Researcher: The target is a PadR N-terminal domain-containing transcription regulator from a Candidatus Bathyarchaeota archaeon.

Target sequence: MPRPKGSLGETKLKILAIICFNERCNEHSYGYNVWLKLKEKFHCYMNDGGLRNVYHHLESLYRLGLIMKNGNVKVNGAPPRMTYVLTESGKALKDKYEKYLKLLM

Starting antibody Fv, numbered sequentially along each chain: VH: EVKLEESGGGLVQPGGSMKLSCVASGFTLNNFIYNWVRQSPEKGLEWVAEIDYDPDGSGTHYAESVKGRFTISRDDSKSSVYLQMNNLRPEDTGIYYCTRQFGLKFDYWGQGTLVTVSA VL: DIVLTQSPASLAVSLGQRATISCRASESLEKDDFSLMNWFQQKPGQPPKLLIYSGSNLASGVPARFSGSGSGTDFSLNIHPMEEDDIAMYFCQQLKSLPHTFGGGTKLEIK

Computed backbone of the complex, before any changes:
Amino acid sequence: MPRPKGSLGETKLKILAIICFNERCNEHSYGYNVWLKLKEKFHCYMNDGGLRNVYHHLESLYRLGLIMKNGNVKVNGAPPRMTYVLTESGKALKDKYEKYLKLLM
Amino acid sequence: EVKLEESGGGLVQPGGSMKLSCVASGFTLNNFIYNWVRQSPEKGLEWVAEIDYDPDGSGTHYAESVKGRFTISRDDSKSSVYLQMNNLRPEDTGIYYCTRQFGLKFDYWGQGTLVTVSA
Amino acid sequence: DIVLTQSPASLAVSLGQRATISCRASESLEKDDFSLMNWFQQKPGQPPKLLIYSGSNLASGVPARFSGSGSGTDFSLNIHPMEEDDIAMYFCQQLKSLPHTFGGGTKLEIK
């Protein structure tokens, strides 16, 4: 296993924790509800630019192979939303985001 | 087992058109990015285009050298990826590979199909 | 576009010895402390085969005698011990930005 030179940023770890939590609750993860959880539970991204940053983080995690796209869902009054789930690589990082996962429980 | 198989290559004159096909087998999910990568002695390995899993159709990207001339598409019900190539030029000559991308991993490649653009 | 420069262009190594192939990027390939760099092996008449992804992770089914190291702009592929099956071309690839560029290749032979 390679030695990391550092780690994923704190926000990316919180996002992985939120996706993990949503999966355990049988709920979809998409940009808007991930942003709401970041804002409500971790006090991140409270301004207008926060949602754009969440989509940027999700794309980055997707390109790293830590999450994967799981199709669109229809949300009332909004365009269809791309959903995300953890990959096996994303689940393998649980030790790094577990502290945030506990805060969501 | 995931297997990719390209077809549709051949000889074509400059200005001509050609459509390449790539058929995937041994998978039950279509949640991957698919890429075309070409290879020639002059330019080596060269990324051409990608198509993401995106039902709303916004997940395509192209190398600048082929933008406006090539169109990548996918039909998930047929487990197939396509490359429509128009206004072909001699510098488009090469072996065209279809490859699957999962995150950072370009982990499956087809055997390639030869495209020759010559007068 | 990110330019990848491989060295040497050709390398001959005795059986059982260490082969080292270098790849230098025109800008850092680090993002979120991941190295966005892959290594491929290509034998005559075959497609490229993934060896190493994300700088140092061994791809499935690849022998442990292959390893990747480096960070930033400087990366290496090591083969130890060298075997006859390793005679091939080797390419690096960056995934930090589109277009995903490749190195020019290194030909590896038995001395």

Modeller: All structures and binding effects discussed here come from prediction rather than measurement.

Researcher: What does L:D33S do in light-chain CDR-L1?

Modeller: It is predicted to be harmless, with no real gain, so the parent sequence stays. The aspartate lies against G6 and S7 in the target's N-terminal loop. Serine keeps the S7 contact while L:F34 picks up G6, which may explain why so little changes.

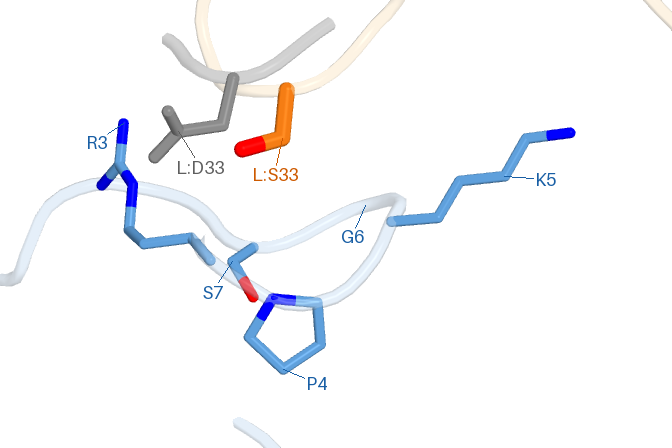
L:D33S near target G6 and S7, with the old side chain gray, the new one orange and target residues blue. Dashes in these pictures mark polar contacts in a single prediction; the text goes by what most predictions agree on, which may be fewer bonds.

Researcher: How about reversing a charge in that loop with L:K31E?

Modeller: That substitution is predicted to be helpful, and the mutant becomes the parent sequence. Lysine only grazes target S60, whereas glutamate hydrogen-bonds to it, although L:D32 loses its own bond there. Removing a positive charge near target K12 may matter more than exchanging one hydrogen bond for another.

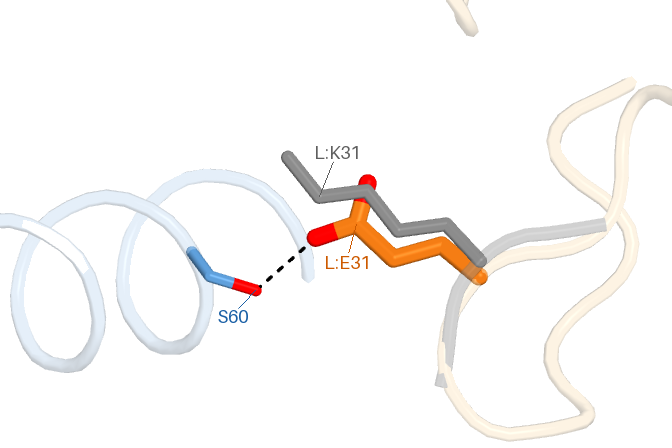
L:K31E beside target S60.

Researcher: And H:I33V, in heavy-chain CDR-H1?

Modeller: It is predicted to be very harmful. Isoleucine rests against Y62 on a target helix, and with valine the complex has no reliable pose. Valine is just one carbon smaller, which suggests a close fit, but I cannot say which contacts fail.

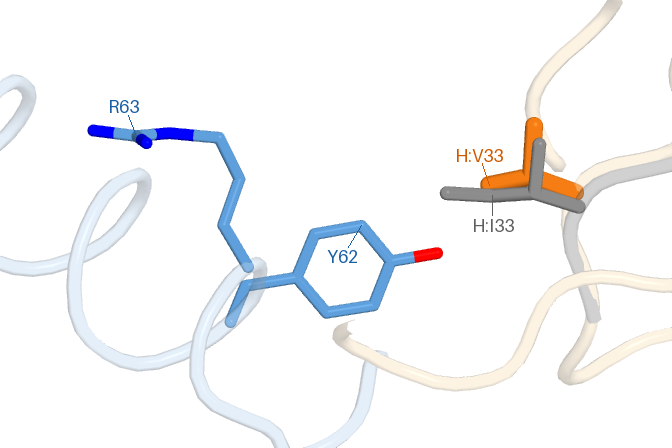
H:I33V with target Y62 and R63.

Researcher: What happens with L:L98F in CDR-L3?

Modeller: This one is predicted to be helpful and joins the parent sequence. Leucine has no consistent target contact, while phenylalanine just reaches target R63. An aromatic ring can pair favorably with arginine, though so faint a contact is only a tentative explanation.

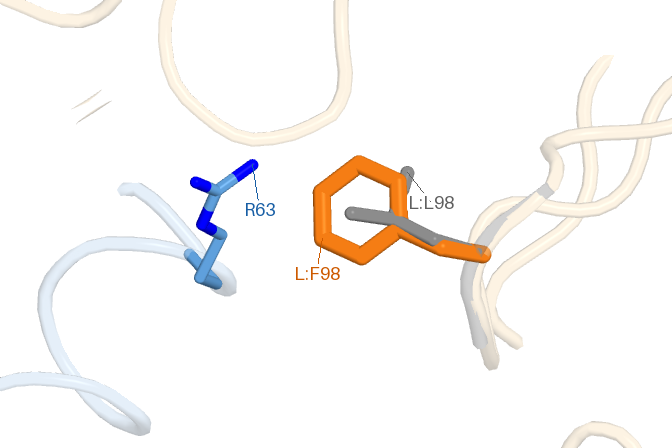
L:L98F beside target R63.

Researcher: Suppose CDR-L1 takes L:D32M.

Modeller: The mutant is set aside, as methionine is predicted to be harmful. Aspartate forms salt bridges with target R3 and K12 and sits against L8. Methionine offers only packing, against K12 and L64. L:D33 gains a salt bridge to target K96 and L:F98 settles against R63, but these apparently cannot replace the lost charge pairs.

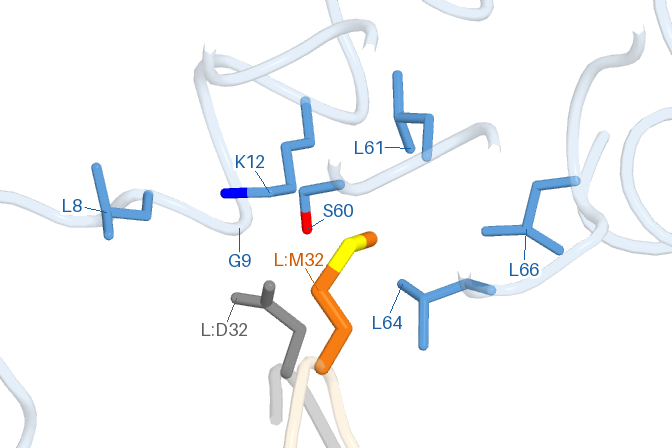
L:D32M among target L8, K12 and L64.

Researcher: What about H:L104P in CDR-H3?

Modeller: Proline is predicted to be helpful, and it is carried forward. Both side chains contact target L64, so the visible changes lie elsewhere. L:E31 and L:L36 now also meet L64, and L:D32 gains a hydrogen bond to the target's G9 backbone while losing its R3 salt bridge. Proline may shape CDR-H3 so that the light chain sits closer.

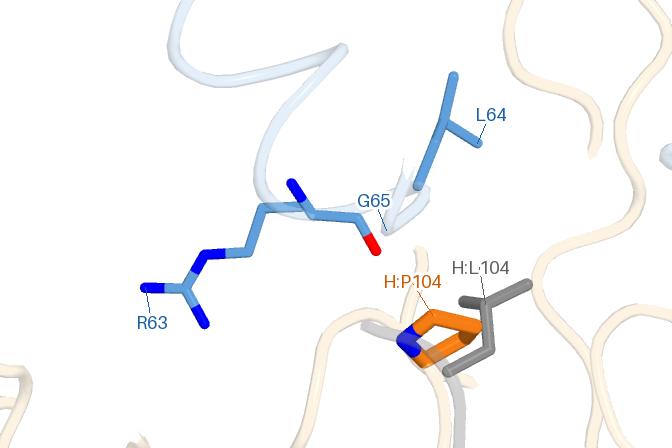
H:L104P against target L64, with R63 and G65 nearby.

Researcher: Does H:L29I in CDR-H1 make a difference?

Modeller: Yes, it is predicted to be harmful. Neither residue holds a target contact, yet hydrogen bonds disappear from H:N31 to the K69 backbone, H:D56 to N72 and L:D32 to the G9 backbone. H:F102 gains contact with target M68. Branching nearer the backbone may disturb the loop's support.

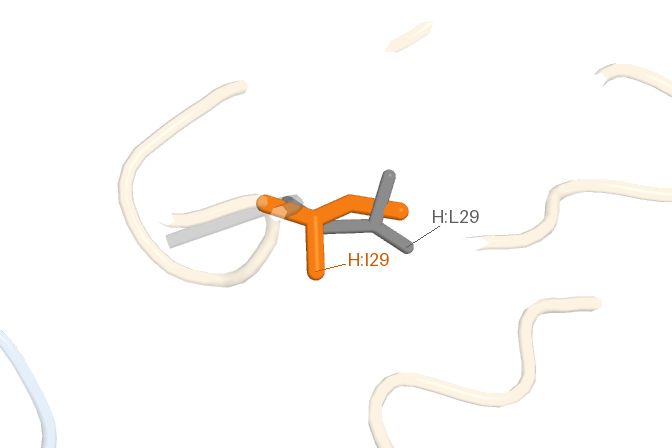
H:L29I, with the old binder overlaid on the new pose and no target residue close enough to show.

Researcher: And L:L29V, in CDR-L1?

Modeller: That is predicted to be harmless but no better, leaving the parent sequence unchanged. Neither leucine nor valine engages the target, and the loop seems to tolerate the smaller hydrophobic residue.

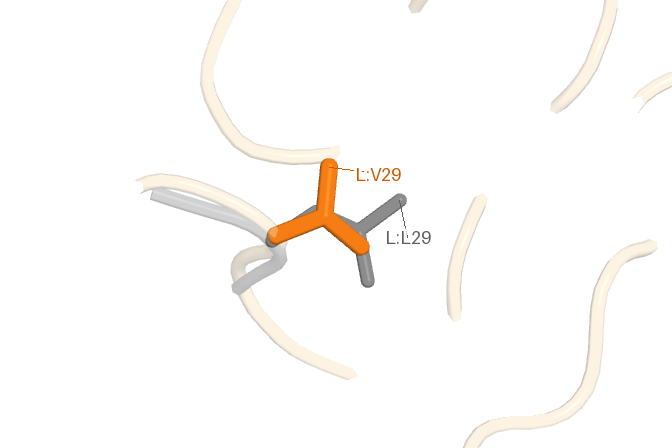
L:L29V, with no target residue close enough to show.

Researcher: What if CDR-H3 gains a side chain through H:G103M?

Modeller: It is predicted to be strongly harmful. Glycine lightly touches target Y62, R63 and G65, and methionine retains only the brush with G65. L:D32 loses its G9 backbone bond while regaining R3, and H:F102 meets target M68. H:D52 also escapes the like charge of target E59, to no net benefit. The long nonpolar chain probably fits poorly and shifts the pose.

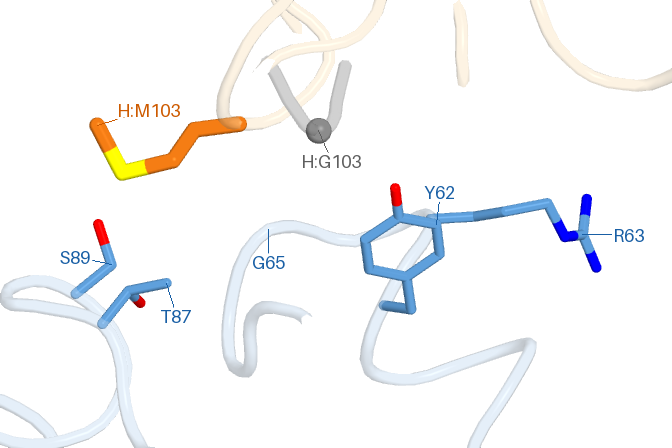
H:G103M near target Y62, R63 and G65.

Researcher: How does H:F32K in CDR-H1 fare?

Modeller: It is predicted to be helpful, so it enters the parent sequence. Neither phenylalanine nor lysine makes a lasting target contact. The one gain is a salt bridge from L:D33 to target R3, on the other antibody chain, so the contacts leave the mechanism unclear.

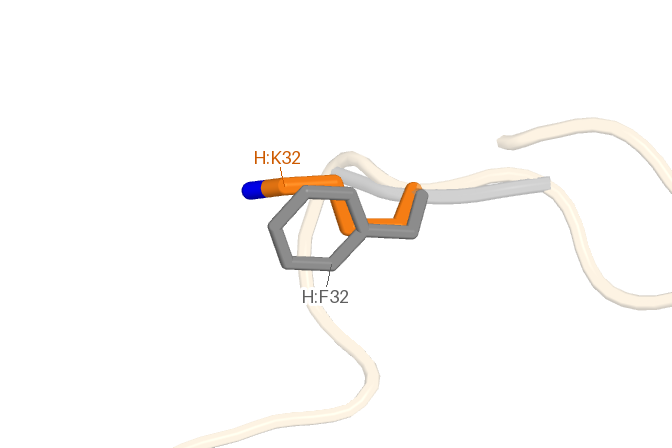
H:F32K, with no target residue close enough to show.

Researcher: And next door, H:N31I?

Modeller: Isoleucine there is predicted to be harmful. Asparagine hydrogen-bonds to the backbone of K69 on a target strand, which a hydrocarbon side chain cannot do, and isoleucine merely skims it. H:Y53 also loses K69 and G71, and H:D52 its salt bridge to R63. That backbone bond may help position the neighboring CDR-H2.

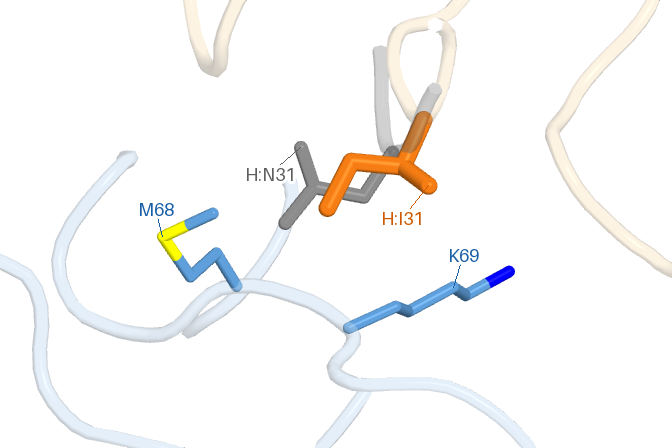
H:N31I beside target M68 and K69.

Researcher: What does L:F98P do to CDR-L3?

Modeller: It is predicted to be severely harmful. The light touch on target R63 vanishes, as do the H:D52 salt bridge to R63 and the H:D54 contacts with N72 and M82. Leucine also lacks a target contact here, so proline may additionally distort the loop.

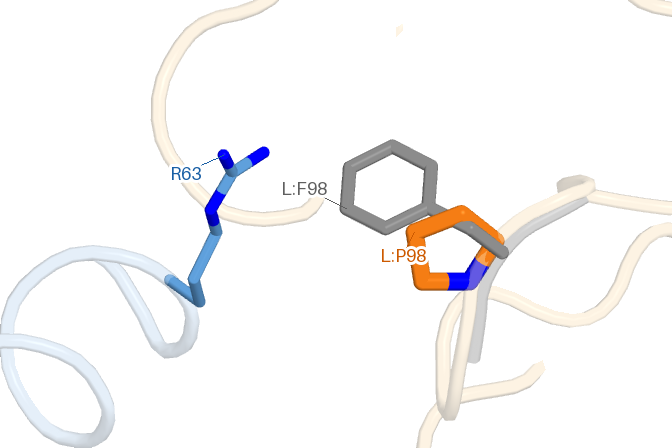
L:F98P near target R63.

Researcher: How about an aromatic residue in CDR-L1, with L:D32Y?

Modeller: Tyrosine is predicted to be harmful. It packs against and hydrogen-bonds to target K12, but gives up aspartate's salt bridge, L8 contact and G9 backbone bond. H:N31, H:D52 and L:E31 each lose a contact too. A neutral hydrogen bond seems a poor replacement for the charge pair.

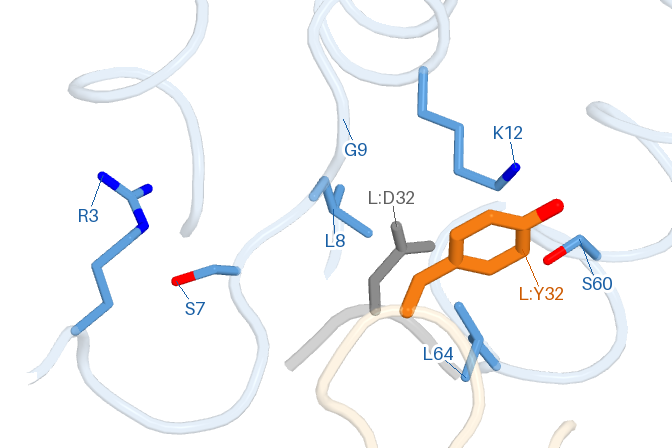
L:D32Y with target L8, G9 and K12.

Researcher: And an aromatic residue in CDR-H1, with H:I33F?

Modeller: That is predicted to be very harmful. Isoleucine's packing against target Y62 gives way to an uncertain pose, as with valine. With both a smaller and a larger residue faring badly, this site appears to need a particular shape.

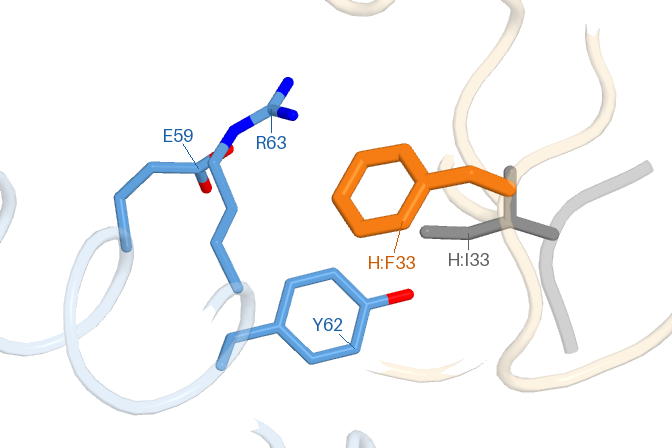
H:I33F near target E59, Y62 and R63.

Researcher: What follows from L:E31I?

Modeller: It is predicted to be harmless, without improving on the parent sequence, so glutamate stays. Isoleucine loses the hydrogen bond to target S60 and only grazes L64. That bond therefore looks dispensable, and the earlier gain may owe more to removing lysine.

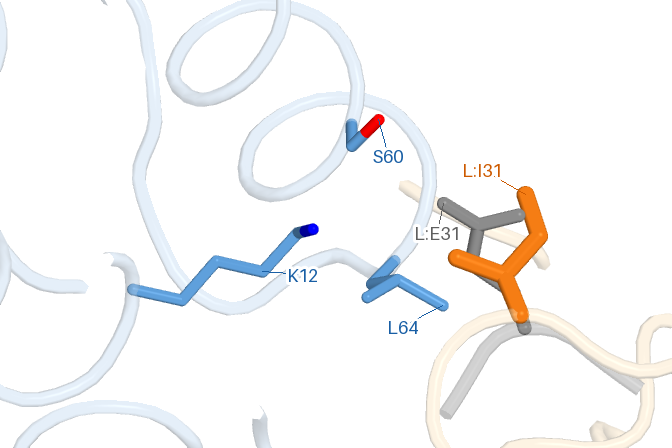
L:E31I near target K12, S60 and L64.

Researcher: What about H:D54Y in CDR-H2?

Modeller: This substitution is predicted to be highly harmful. Aspartate hydrogen-bonds to target N72 and lies against M82. Tyrosine keeps M82 but bonds to and packs against K69 instead. H:N31 loses its K69 backbone bond, H:Y53 loses M82 and H:D56 loses N72, although L:E31 gains a salt bridge to K12. The bulky ring probably disrupts the network along the target's strands.

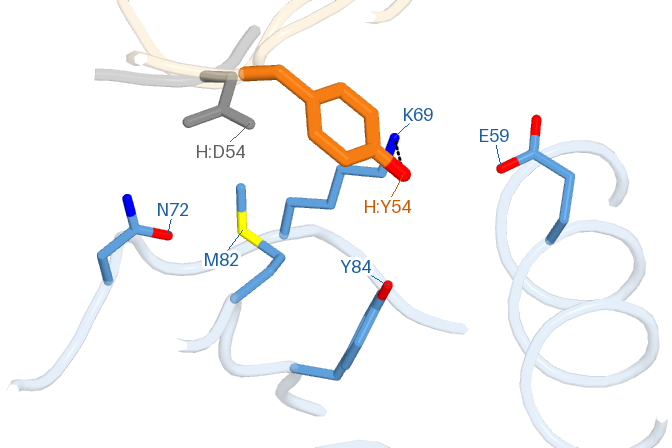
H:D54Y among target K69, N72 and M82.

Researcher: And L:D32L?

Modeller: Leucine is predicted to be harmful. It packs against target G9, K12 and L64 but forms neither the K12 salt bridge nor the G9 backbone bond. The salt bridges from H:D52 to R63 and L:D33 to R3 also go. Methionine, tyrosine and leucine together point to a need for aspartate's compact negative charge.

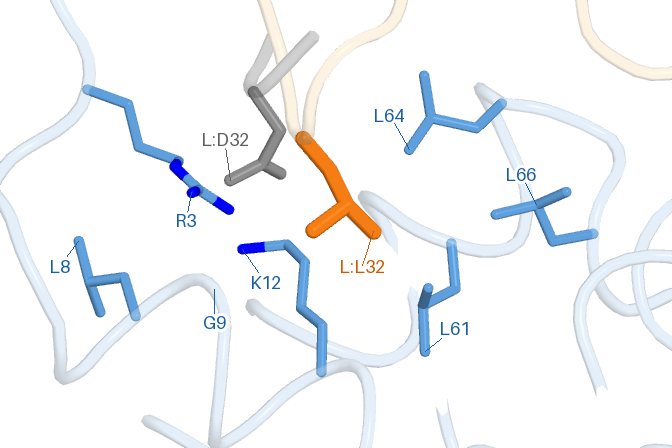
L:D32L with target G9, K12 and L64.

Researcher: What does H:G103N do?

Modeller: It is predicted to be harmless, with no advantage, so glycine stays. Asparagine turns glycine's faint contacts into packing against target Y62 and R63, plus a hydrogen bond to the Y62 backbone. L:D33 gains G6 and H:D52 avoids E59, but H:D54 loses N72 and M82, perhaps cancelling the benefit. Unlike methionine, this shorter polar side chain seems to fit.

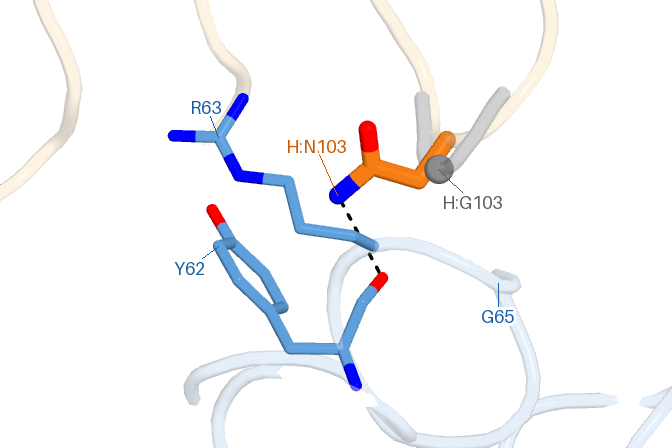
H:G103N beside target Y62, R63 and G65.

Researcher: Which design comes out best overall?

Modeller: The one combining L:K31E, L:L98F, H:L104P and H:F32K. It is predicted to bind far better than the starting antibody, with a confidently modelled interface.

Its sequence is: VH: EVKLEESGGGLVQPGGSMKLSCVASGFTLNNKIYNWVRQSPEKGLEWVAEIDYDPDGSGTHYAESVKGRFTISRDDSKSSVYLQMNNLRPEDTGIYYCTRQFGPKFDYWGQGTLVTVSA VL: DIVLTQSPASLAVSLGQRATISCRASESLEEDDFSLMNWFQQKPGQPPKLLIYSGSNLASGVPARFSGSGSGTDFSLNIHPMEEDDIAMYFCQQLKSFPHTFGGGTKLEIK

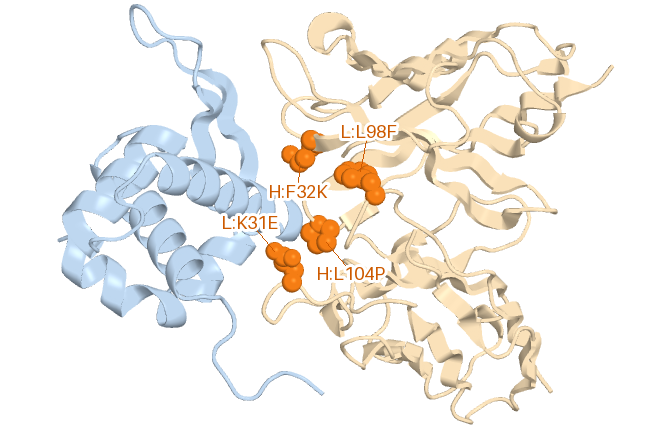
The final complex, with the target pale blue, the binder pale orange and side chains that differ from the start shown as orange spheres.

Researcher: So what does this target want from a binder?

Modeller: The predictions favor close hydrophobic packing on its helix, surrounded by acidic and polar partners. Target Y62 takes isoleucine at H:33, while L64 is covered by proline at H:104 together with L:F34 and L:L36. The target's basic residues pair with carboxylates: K12 with L:D32, R3 with L:D33, R63 with H:E50 and H:D52, and K69 with H:D52. Along its strands, small hydrogen-bonding side chains are favored at H:31 and H:54, with H:Y53 supplying packing. Phenylalanine at L:98 and lysine at H:32 are also preferred, despite little or no direct contact.

The predictions argue against resizing H:I33, replacing L:D32 with a large neutral residue, or using isoleucine at H:31 or tyrosine at H:54. They also disfavor lysine at L:31, proline at L:98 and methionine at H:103, where glycine or asparagine fits. Even H:L29, which lies away from the target, is best kept, as it may support the loop that makes the contacts.